# Case study: a nanobody against a DUF6950 domain-containing protein

Target, DUF6950 domain-containing protein: MTPLYAEVNRWLATDHRWGVADCITLPADWVLRMTGADPAEDIRLTYGSAGEAQLAWRFFTDPLGCVAPRMDRCGLRVTTGPVAGDVGLLLISDGGPPMPHGALCLGGKWAVKTQASGVLAVDRPKIIAAWEVGYCAD

Starting nanobody, numbered sequentially along the chain: QVQLVESGGGLVRTGGSLRLSCAASGSSVTITTAKWYRQAPGLQREWIATIFGNGYVEYASSVEGRFTGSRENEETVYLYLNNLEPEDTAVYYCEVFIRGRSESYWGQGTQVTVSS

This is the structural model for those sequences.
Amino acid sequence: MTPLYAEVNRWLATDHRWGVADCITLPADWVLRMTGADPAEDIRLTYGSAGEAQLAWRFFTDPLGCVAPRMDRCGLRVTTGPVAGDVGLLLISDGGPPMPHGALCLGGKWAVKTQASGVLAVDRPKIIAAWEVGYCAD
Amino acid sequence: QVQLVESGGGLVRTGGSLRLSCAASGSSVTITTAKWYRQAPGLQREWIATIFGNGYVEYASSVEGRFTGSRENEETVYLYLNNLEPEDTAVYYCEVFIRGRSESYWGQGTQVTVSS
Repeated sequence: MTPLYAEVNRWLATDHRWGVADCITLPADWVLRMTGADPAEDIRLTYGSAGEAQLAWRFFTDPLGCVAPRMDRCGLRVTTGPVAGDVGLLLISDGGPPMPHGALCLGGKWAVKTQASGVLAVDRPKIIAAWEVGYCAD
Repeated sequence: QVQLVESGGGLVRTGGSLRLSCAASGSSVTITTAKWYRQAPGLQREWIATIFGNGYVEYASSVEGRFTGSRENEETVYLYLNNLEPEDTAVYYCEVFIRGRSESYWGQGTQVTVSS
């Protein structure tokens, strides 16, 4: 089993829980596993709902302002051509207006952990930003 | 396969300096993140520095201001130990993450001994 496939299986086996296993922290878990650097180090366990994540971190109204400085601190480069193993911020509609979600690039689709619908495989989403993780050497 | 070698340890007097080296060798090795640790006899291994891929370095408070981490190139990182004290006596280890690899790699350790 590839590390990428194993990560998707971990997301599928994990119940959604804000501050622990959600669209913010699960992509950060992958970055930590692959690089040794945790972009969510100061965020984990500080919120228990979407509303609290917004109040504490402005994740939904300024997702790039929340995420980009933390990715930069971890040494991750921005990419406009994400490949398998890269991570990103996407706009995802799940029965309502599009909302920011952290996500894992699978090469052709993106895995997204959602509260209501589990793990979605999303084709050609609107991408706010993406970062290189270095899972693929070439 | 990847081989990781630490070097540069030795015996030094209080107030002295050493440069530790961590070098990866093998096919297609590019260090993304390097971490330095130390372990004194009878104590738990202690994180002391992280050298990120962009050259930024974070330090444990116990060594900040005295130790300097740097990246020499894609395969080698250094840890400069300055103003050494007897409490710095330990085996120093590096852990590296390599682009395109899913596991970290550890060196064998290098002994640093600081005498009064």

Every structure and binding effect described here is inferred by computation; none has been measured in the laboratory.

## F52->Y with R99->K

The first mutant pairs a swap in CDR2, F52->Y, with one in CDR3, R99->K. Together they are predicted to be very harmful, so the starting design remains the reference. There, F52 lies against the target's A37 and C74, while R99 forms a salt bridge with the target's E132 and rests on G134. The model cannot settle the mutant at this site, so its new contacts are unreadable. Tyrosine brings a polar hydroxyl to a greasy contact, which may hurt, but the pair cannot be untangled.

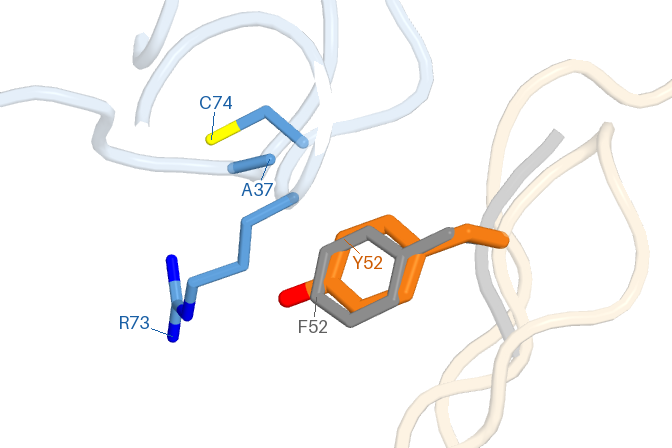
F52->Y, with the old side chain in gray, the new one in orange and the target's A37, R73 and C74 in blue, the mutant laid onto the earlier pose. Throughout, dashed lines are the polar contacts of just the one model drawn; the text counts only contacts that most of the models share.

## T33->V with F52->Y

Here F52->Y returns, now beside T33->V in CDR1. This mutant is much less likely to bind, by the model, and the reference is unchanged. The side chain of T33 hydrogen-bonds to the backbone of the target's T35. Valine is similar in size but cannot make that bond, a plausible cost. With no dependable placement for the mutant, the share owed to each swap stays unknown.

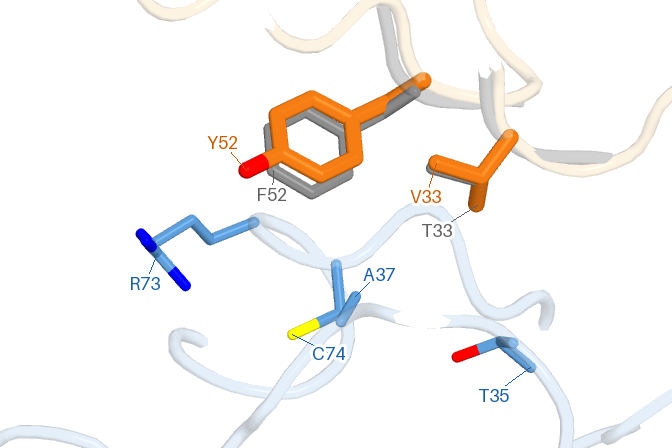
T33->V and F52->Y beside the target's T35, A37, R73 and C74, the mutant laid onto the earlier pose.

## Y56->T

Y56, in CDR2, stacks against the target's R73, and this mutant replaces it with the much smaller threonine. The swap is predicted to be helpful, and it becomes part of the reference. T56 itself only grazes R73, so the gain probably comes from its surroundings: less bulk may let neighboring residues sit closer. F52 now packs on R73 instead of C74, keeping its contact with A37; G53 gains a backbone-to-backbone hydrogen bond with R73; and T32 packs on T35. In exchange, N54 gives up its bond to the backbone of D72 and its packing on G75.

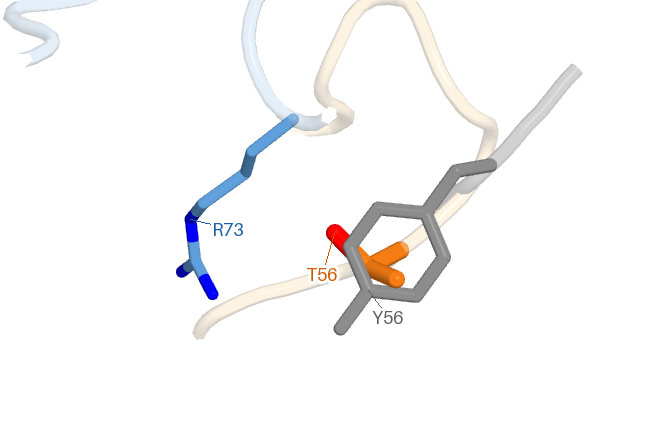
Y56->T beside the target's R73.

## G53->Q

G53 in CDR2 has just acquired its backbone bond with the target's R73; the next mutant puts glutamine there. By the model it is far less likely to bind, and the reference stands. The binder shifts on the target, and Q53 makes only glancing contact with G75, R77, E132 and V133. F52 regains C74 and N54 regains G75, but the backbone bond at R73 disappears, as do T32's hydrogen bond and packing at T35 and T33's packing on G36. The likely reason is size: glycine has no side chain to accommodate, and glutamine has a long one.

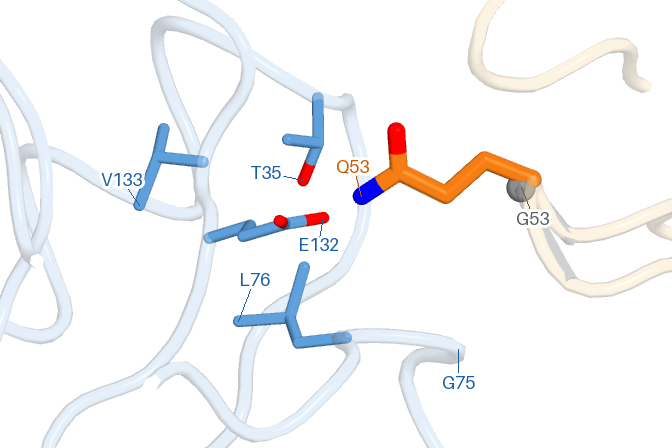
G53->Q with the target's T35, G75, L76, E132 and V133, the old binder laid onto the new pose.

## G53->P with G100->R

Two glycines change at once: G53->P in CDR2 and G100->R in CDR3. The pair is predicted to be severely harmful and is not kept. In the reference, each glycine bonds backbone to backbone with the target, G53 with R73 and G100 with G134. Both swaps add bulk at these close approaches, which may push the chains apart. No trustworthy arrangement emerges for the mutant, and nothing here separates the two effects.

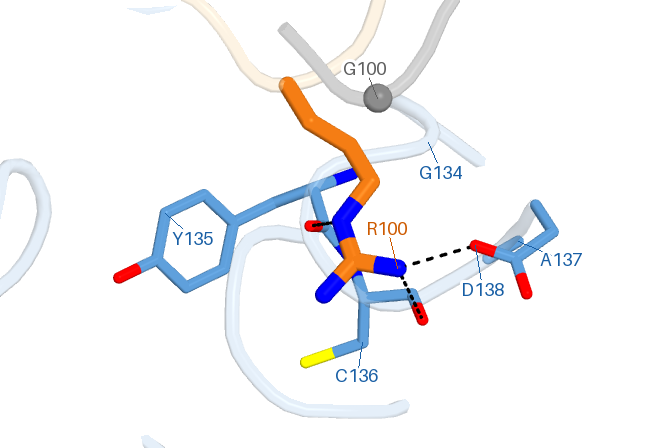
G100->R near the target's G134, Y135, C136, A137 and D138.

## R99->N

This mutant tests CDR3 position 99 alone, exchanging arginine for asparagine. The model rates it much less likely to bind, and R99 stays in the reference. Arginine reaches the target's E132 in a salt bridge and packs on G134, although it also sits near R77, a like charge. N99 merely brushes V133 and G134, and T32 loses its packing on T35. Asparagine is shorter and uncharged, so the lost salt bridge is the probable cause.

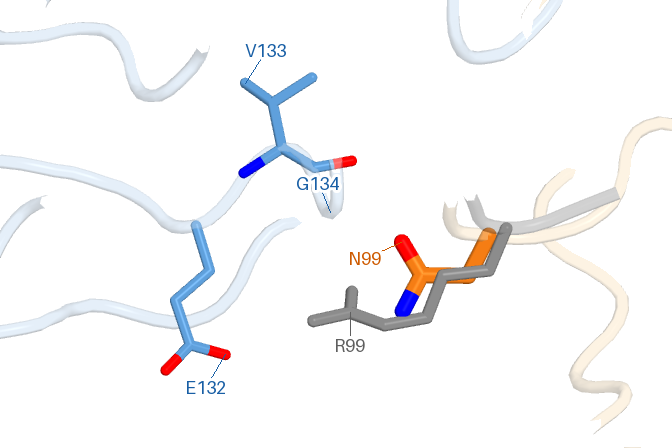
R99->N beside the target's E132, V133 and G134.

## F52->W

Position 52 is tried alone, with tryptophan replacing phenylalanine. This larger aromatic is predicted to be strongly harmful, and the reference keeps F52, which packs on the target's A37 and R73. Tryptophan is also largely hydrophobic, so greasiness is unlikely to be the issue; its extra size may be. The mutant's own contacts cannot be read with any confidence.

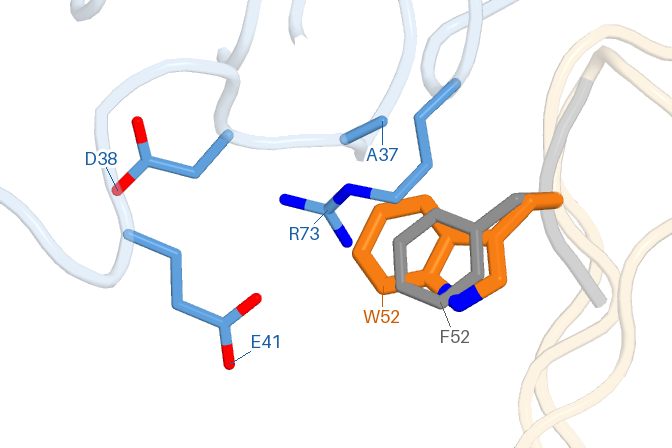
F52->W near the target's A37, D38, E41 and R73.

## F52->Y with F97->R

F52->Y appears again, this time alongside F97->R in CDR3. The combination is much less likely to bind, by the model, leaving the reference in place. F97 packs on the target's T35 and G36, an uncharged surface where a positively charged arginine seems a poor replacement. The prediction offers no firm position for either new side chain, so blame cannot be divided between them.

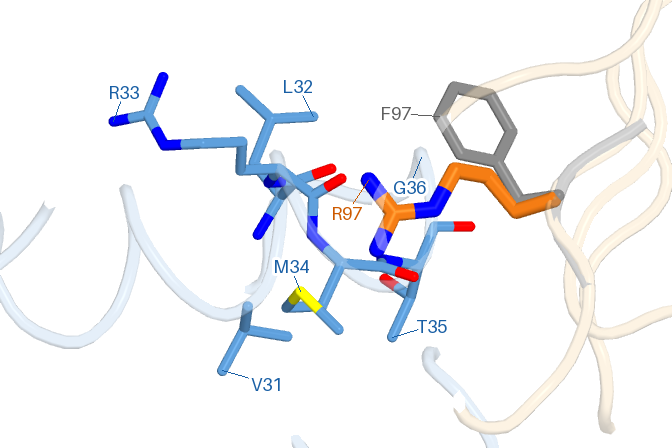
F97->R with the target's V31, L32, R33, M34, T35 and G36, the mutant laid onto the earlier pose.

## K35->F with I98->G

This mutant joins K35->F in CDR1 to I98->G in CDR3. It is predicted to be very harmful, and neither swap is adopted. K35's side chain hydrogen-bonds to the backbone of the target's G36, whereas I98 makes only slight contact with M34. Phenylalanine cannot supply the lost hydrogen bond, which is a reasonable suspect. Still, the mutant has no reliable pose, and a contribution from I98->G cannot be excluded.

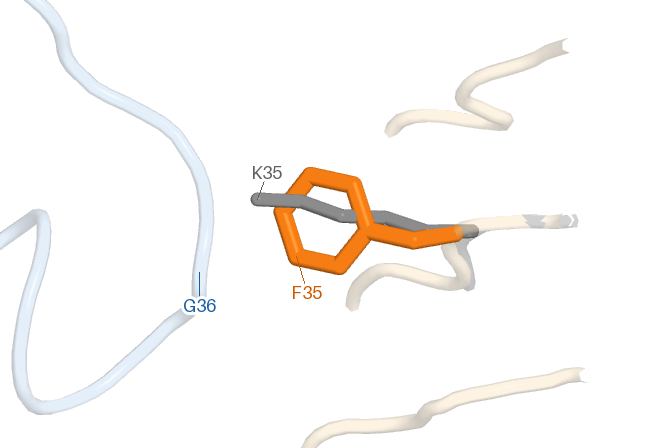
K35->F beside the target's G36, the mutant laid onto the earlier pose.

## E58->D with S102->G

E58 in CDR2 becomes aspartate while S102 in CDR3 becomes glycine. The pair is predicted to be helpful, and both swaps enter the reference. D58 preserves the salt bridge with the target's R73 and, unlike E58, is no longer listed close to the like-charged E41; easing that repulsion may help. S102 had packed on P3 and M34, while G102 touches R33 and M34 only lightly. R99 also no longer crowds R77. Which swap deserves the credit is unresolved.

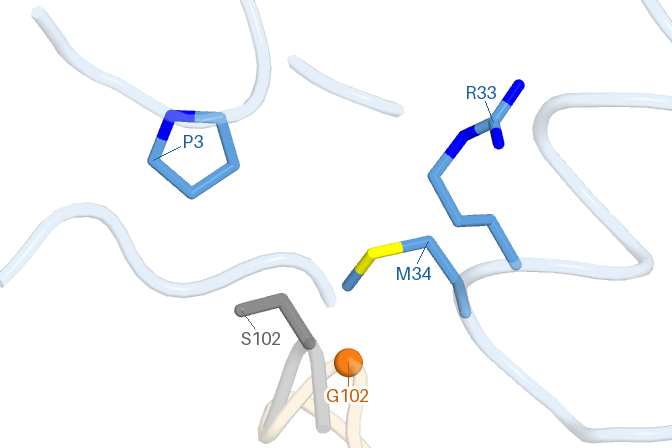
S102->G near the target's P3, R33 and M34.

## G53->L with N54->H

Neighbors in CDR2 change together: G53->L and N54->H. The mutant is far less likely to bind, by the model, so the reference holds. N54 had hydrogen-bonded to the target's D72, packed on D72 and R73, and joined G53 in backbone bonding to R73. After the swaps the binder moves: H54 bonds to and packs on R77 instead, and L53 barely meets G134. Some contacts appear, including K35 packing on G36 and F52 on C74, but T32 loses its hold on T35. Leucine's bulk in place of glycine may drive the shift, though this pair alone cannot show it.

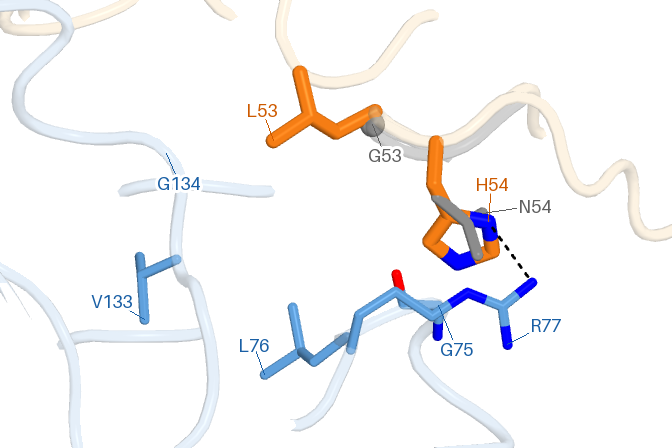
G53->L and N54->H with the target's G75, L76, R77, V133 and G134, the old binder laid onto the new pose.

## D58->K with F97->R

D58->K in CDR2 is combined with F97->R in CDR3. The model predicts a very harmful result, and the reference does not change. D58 forms a salt bridge with the target's R73; lysine would set positive charge against positive charge. F97's packing on T35 and G36 is also put at risk. The model does not commit to a binding arrangement, so the two effects remain entangled.

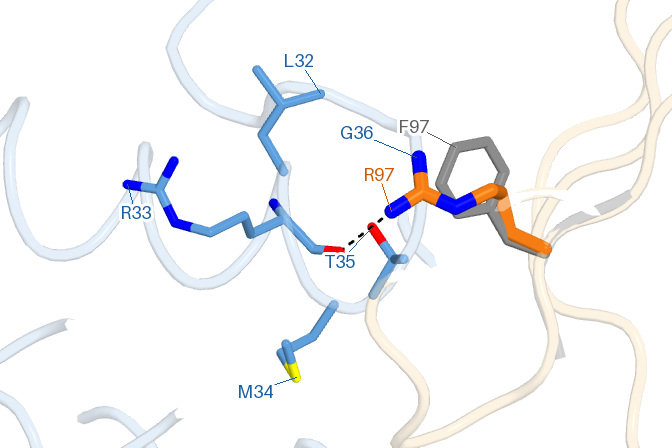
F97->R near the target's L32, R33, M34, T35 and G36.

## F52->A

Alanine now takes the place of F52, cutting the side chain to a stub. This single swap is predicted to be strongly harmful, and F52 is retained. Alanine is still nonpolar but probably too small to cover the target's A37 and R73 as phenylalanine does. Its actual contacts are not reliably modeled.

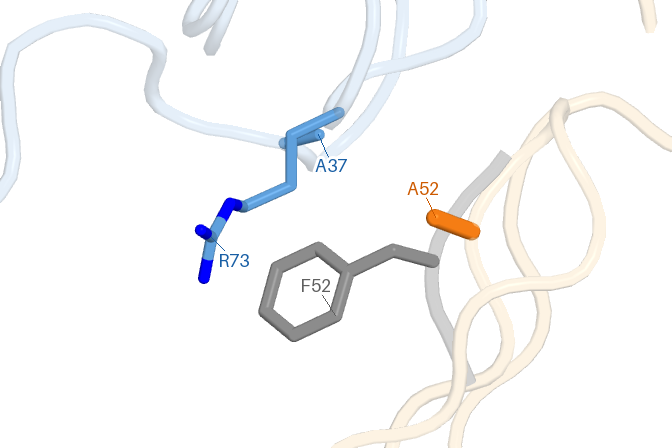
F52->A beside the target's A37 and R73.

## N54->W with D58->L

Two polar CDR2 residues give way to hydrophobic ones, N54->W and D58->L. Binding is predicted to be far less likely, and the reference is left alone. N54 had bonded to the target's D72 and D58 had paired with R73. Leucine carries no charge, so it cannot replace that salt bridge, a likely part of the problem. The mutant's placement is too uncertain to say how much tryptophan adds.

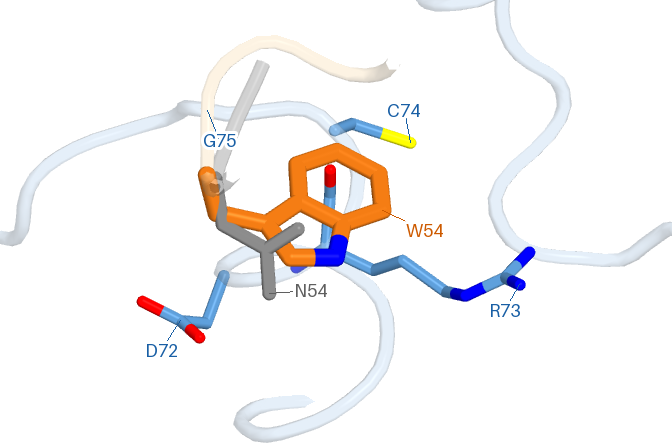
N54->W with the target's D72, R73, C74 and G75, the mutant laid onto the earlier pose.

## F52->L

Leucine, hydrophobic but not aromatic, replaces F52. The model calls this swap harmless: the mutant ranks about level with the reference, which therefore keeps phenylalanine. L52 still packs on the target's R73 but loses A37. A mid-sized greasy side chain may be enough here, without an aromatic ring.

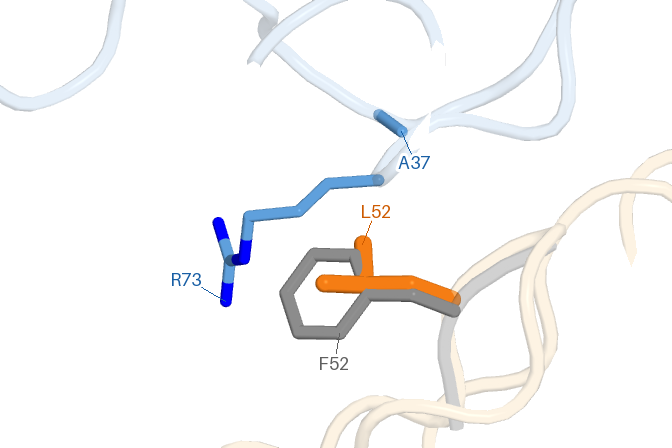
F52->L beside the target's A37 and R73.

## G53->L

The leucine seen earlier beside N54->H is now placed at position 53 by itself. Alone, it is still predicted to be very harmful, and G53 stays. The backbone bond between G53 and the target's R73 is no longer reliably modeled. Added bulk is again the simplest explanation, and N54->H is evidently not needed for a large predicted loss.

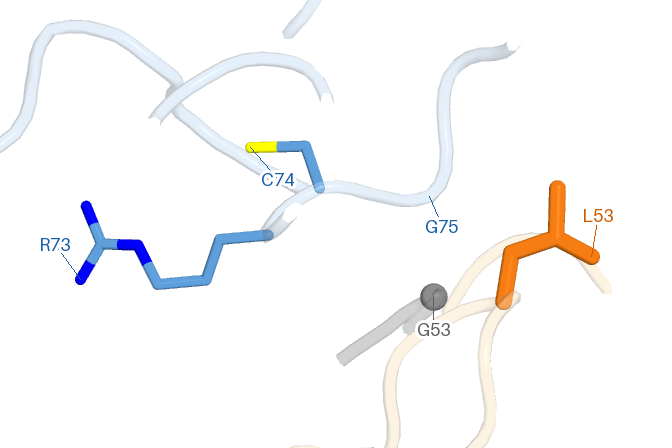
G53->L near the target's R73, C74 and G75.

## The overall best

The best design carries Y56->T, E58->D and S102->G: QVQLVESGGGLVRTGGSLRLSCAASGSSVTITTAKWYRQAPGLQREWIATIFGNGTVDYASSVEGRFTGSRENEETVYLYLNNLEPEDTAVYYCEVFIRGRGESYWGQGTQVTVSS

It is predicted to be far more likely to bind than the starting nanobody, though the model's confidence in its interface is only moderate.

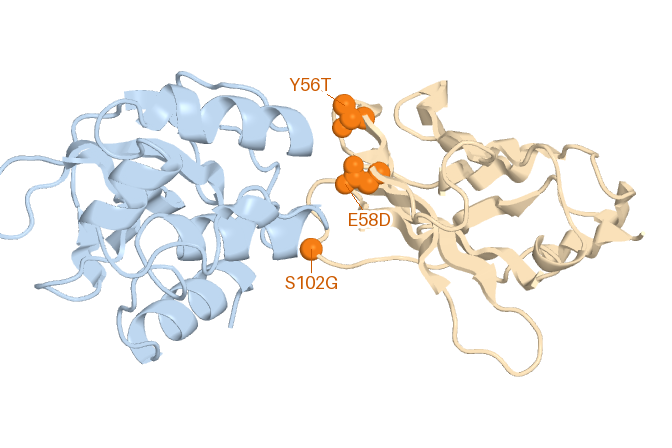
The whole final complex, target in pale blue and binder in pale orange, with the side chains that differ from the start as orange spheres.

## What this target wants from a binder

The predictions favor a CDR2 built around the target's R73. Position 58 wants an acid: glutamate and aspartate both pair with R73, while lysine and leucine appear only in failing pairs. Position 53 wants glycine, since every larger residue tried there fares far worse, leucine and glutamine on their own. Position 52 wants a mid-sized hydrophobic side chain; phenylalanine and leucine rank alike, alanine and tryptophan do poorly, and tyrosine fails each time but is never tested alone. Threonine at 56 is favored over tyrosine. N54 is best kept for its contacts with D72 and R73, although its replacements were never isolated.

In CDR3, R99 should stay to pair with E132: asparagine alone is predicted to be very harmful, and lysine is untested by itself. F97 suits the surface at T35 and G36, and G100 bonds with G134's backbone; arginine at either is best avoided, with the caution that it was tried only in pairs. Glycine at 102 is acceptable alongside D58.

In CDR1, the predictions favor keeping T32, T33 and K35, whose side chains hydrogen-bond to the backbone of T35 and G36. The evidence is thinner here, because T33 and K35 were changed only in company and T32 not at all.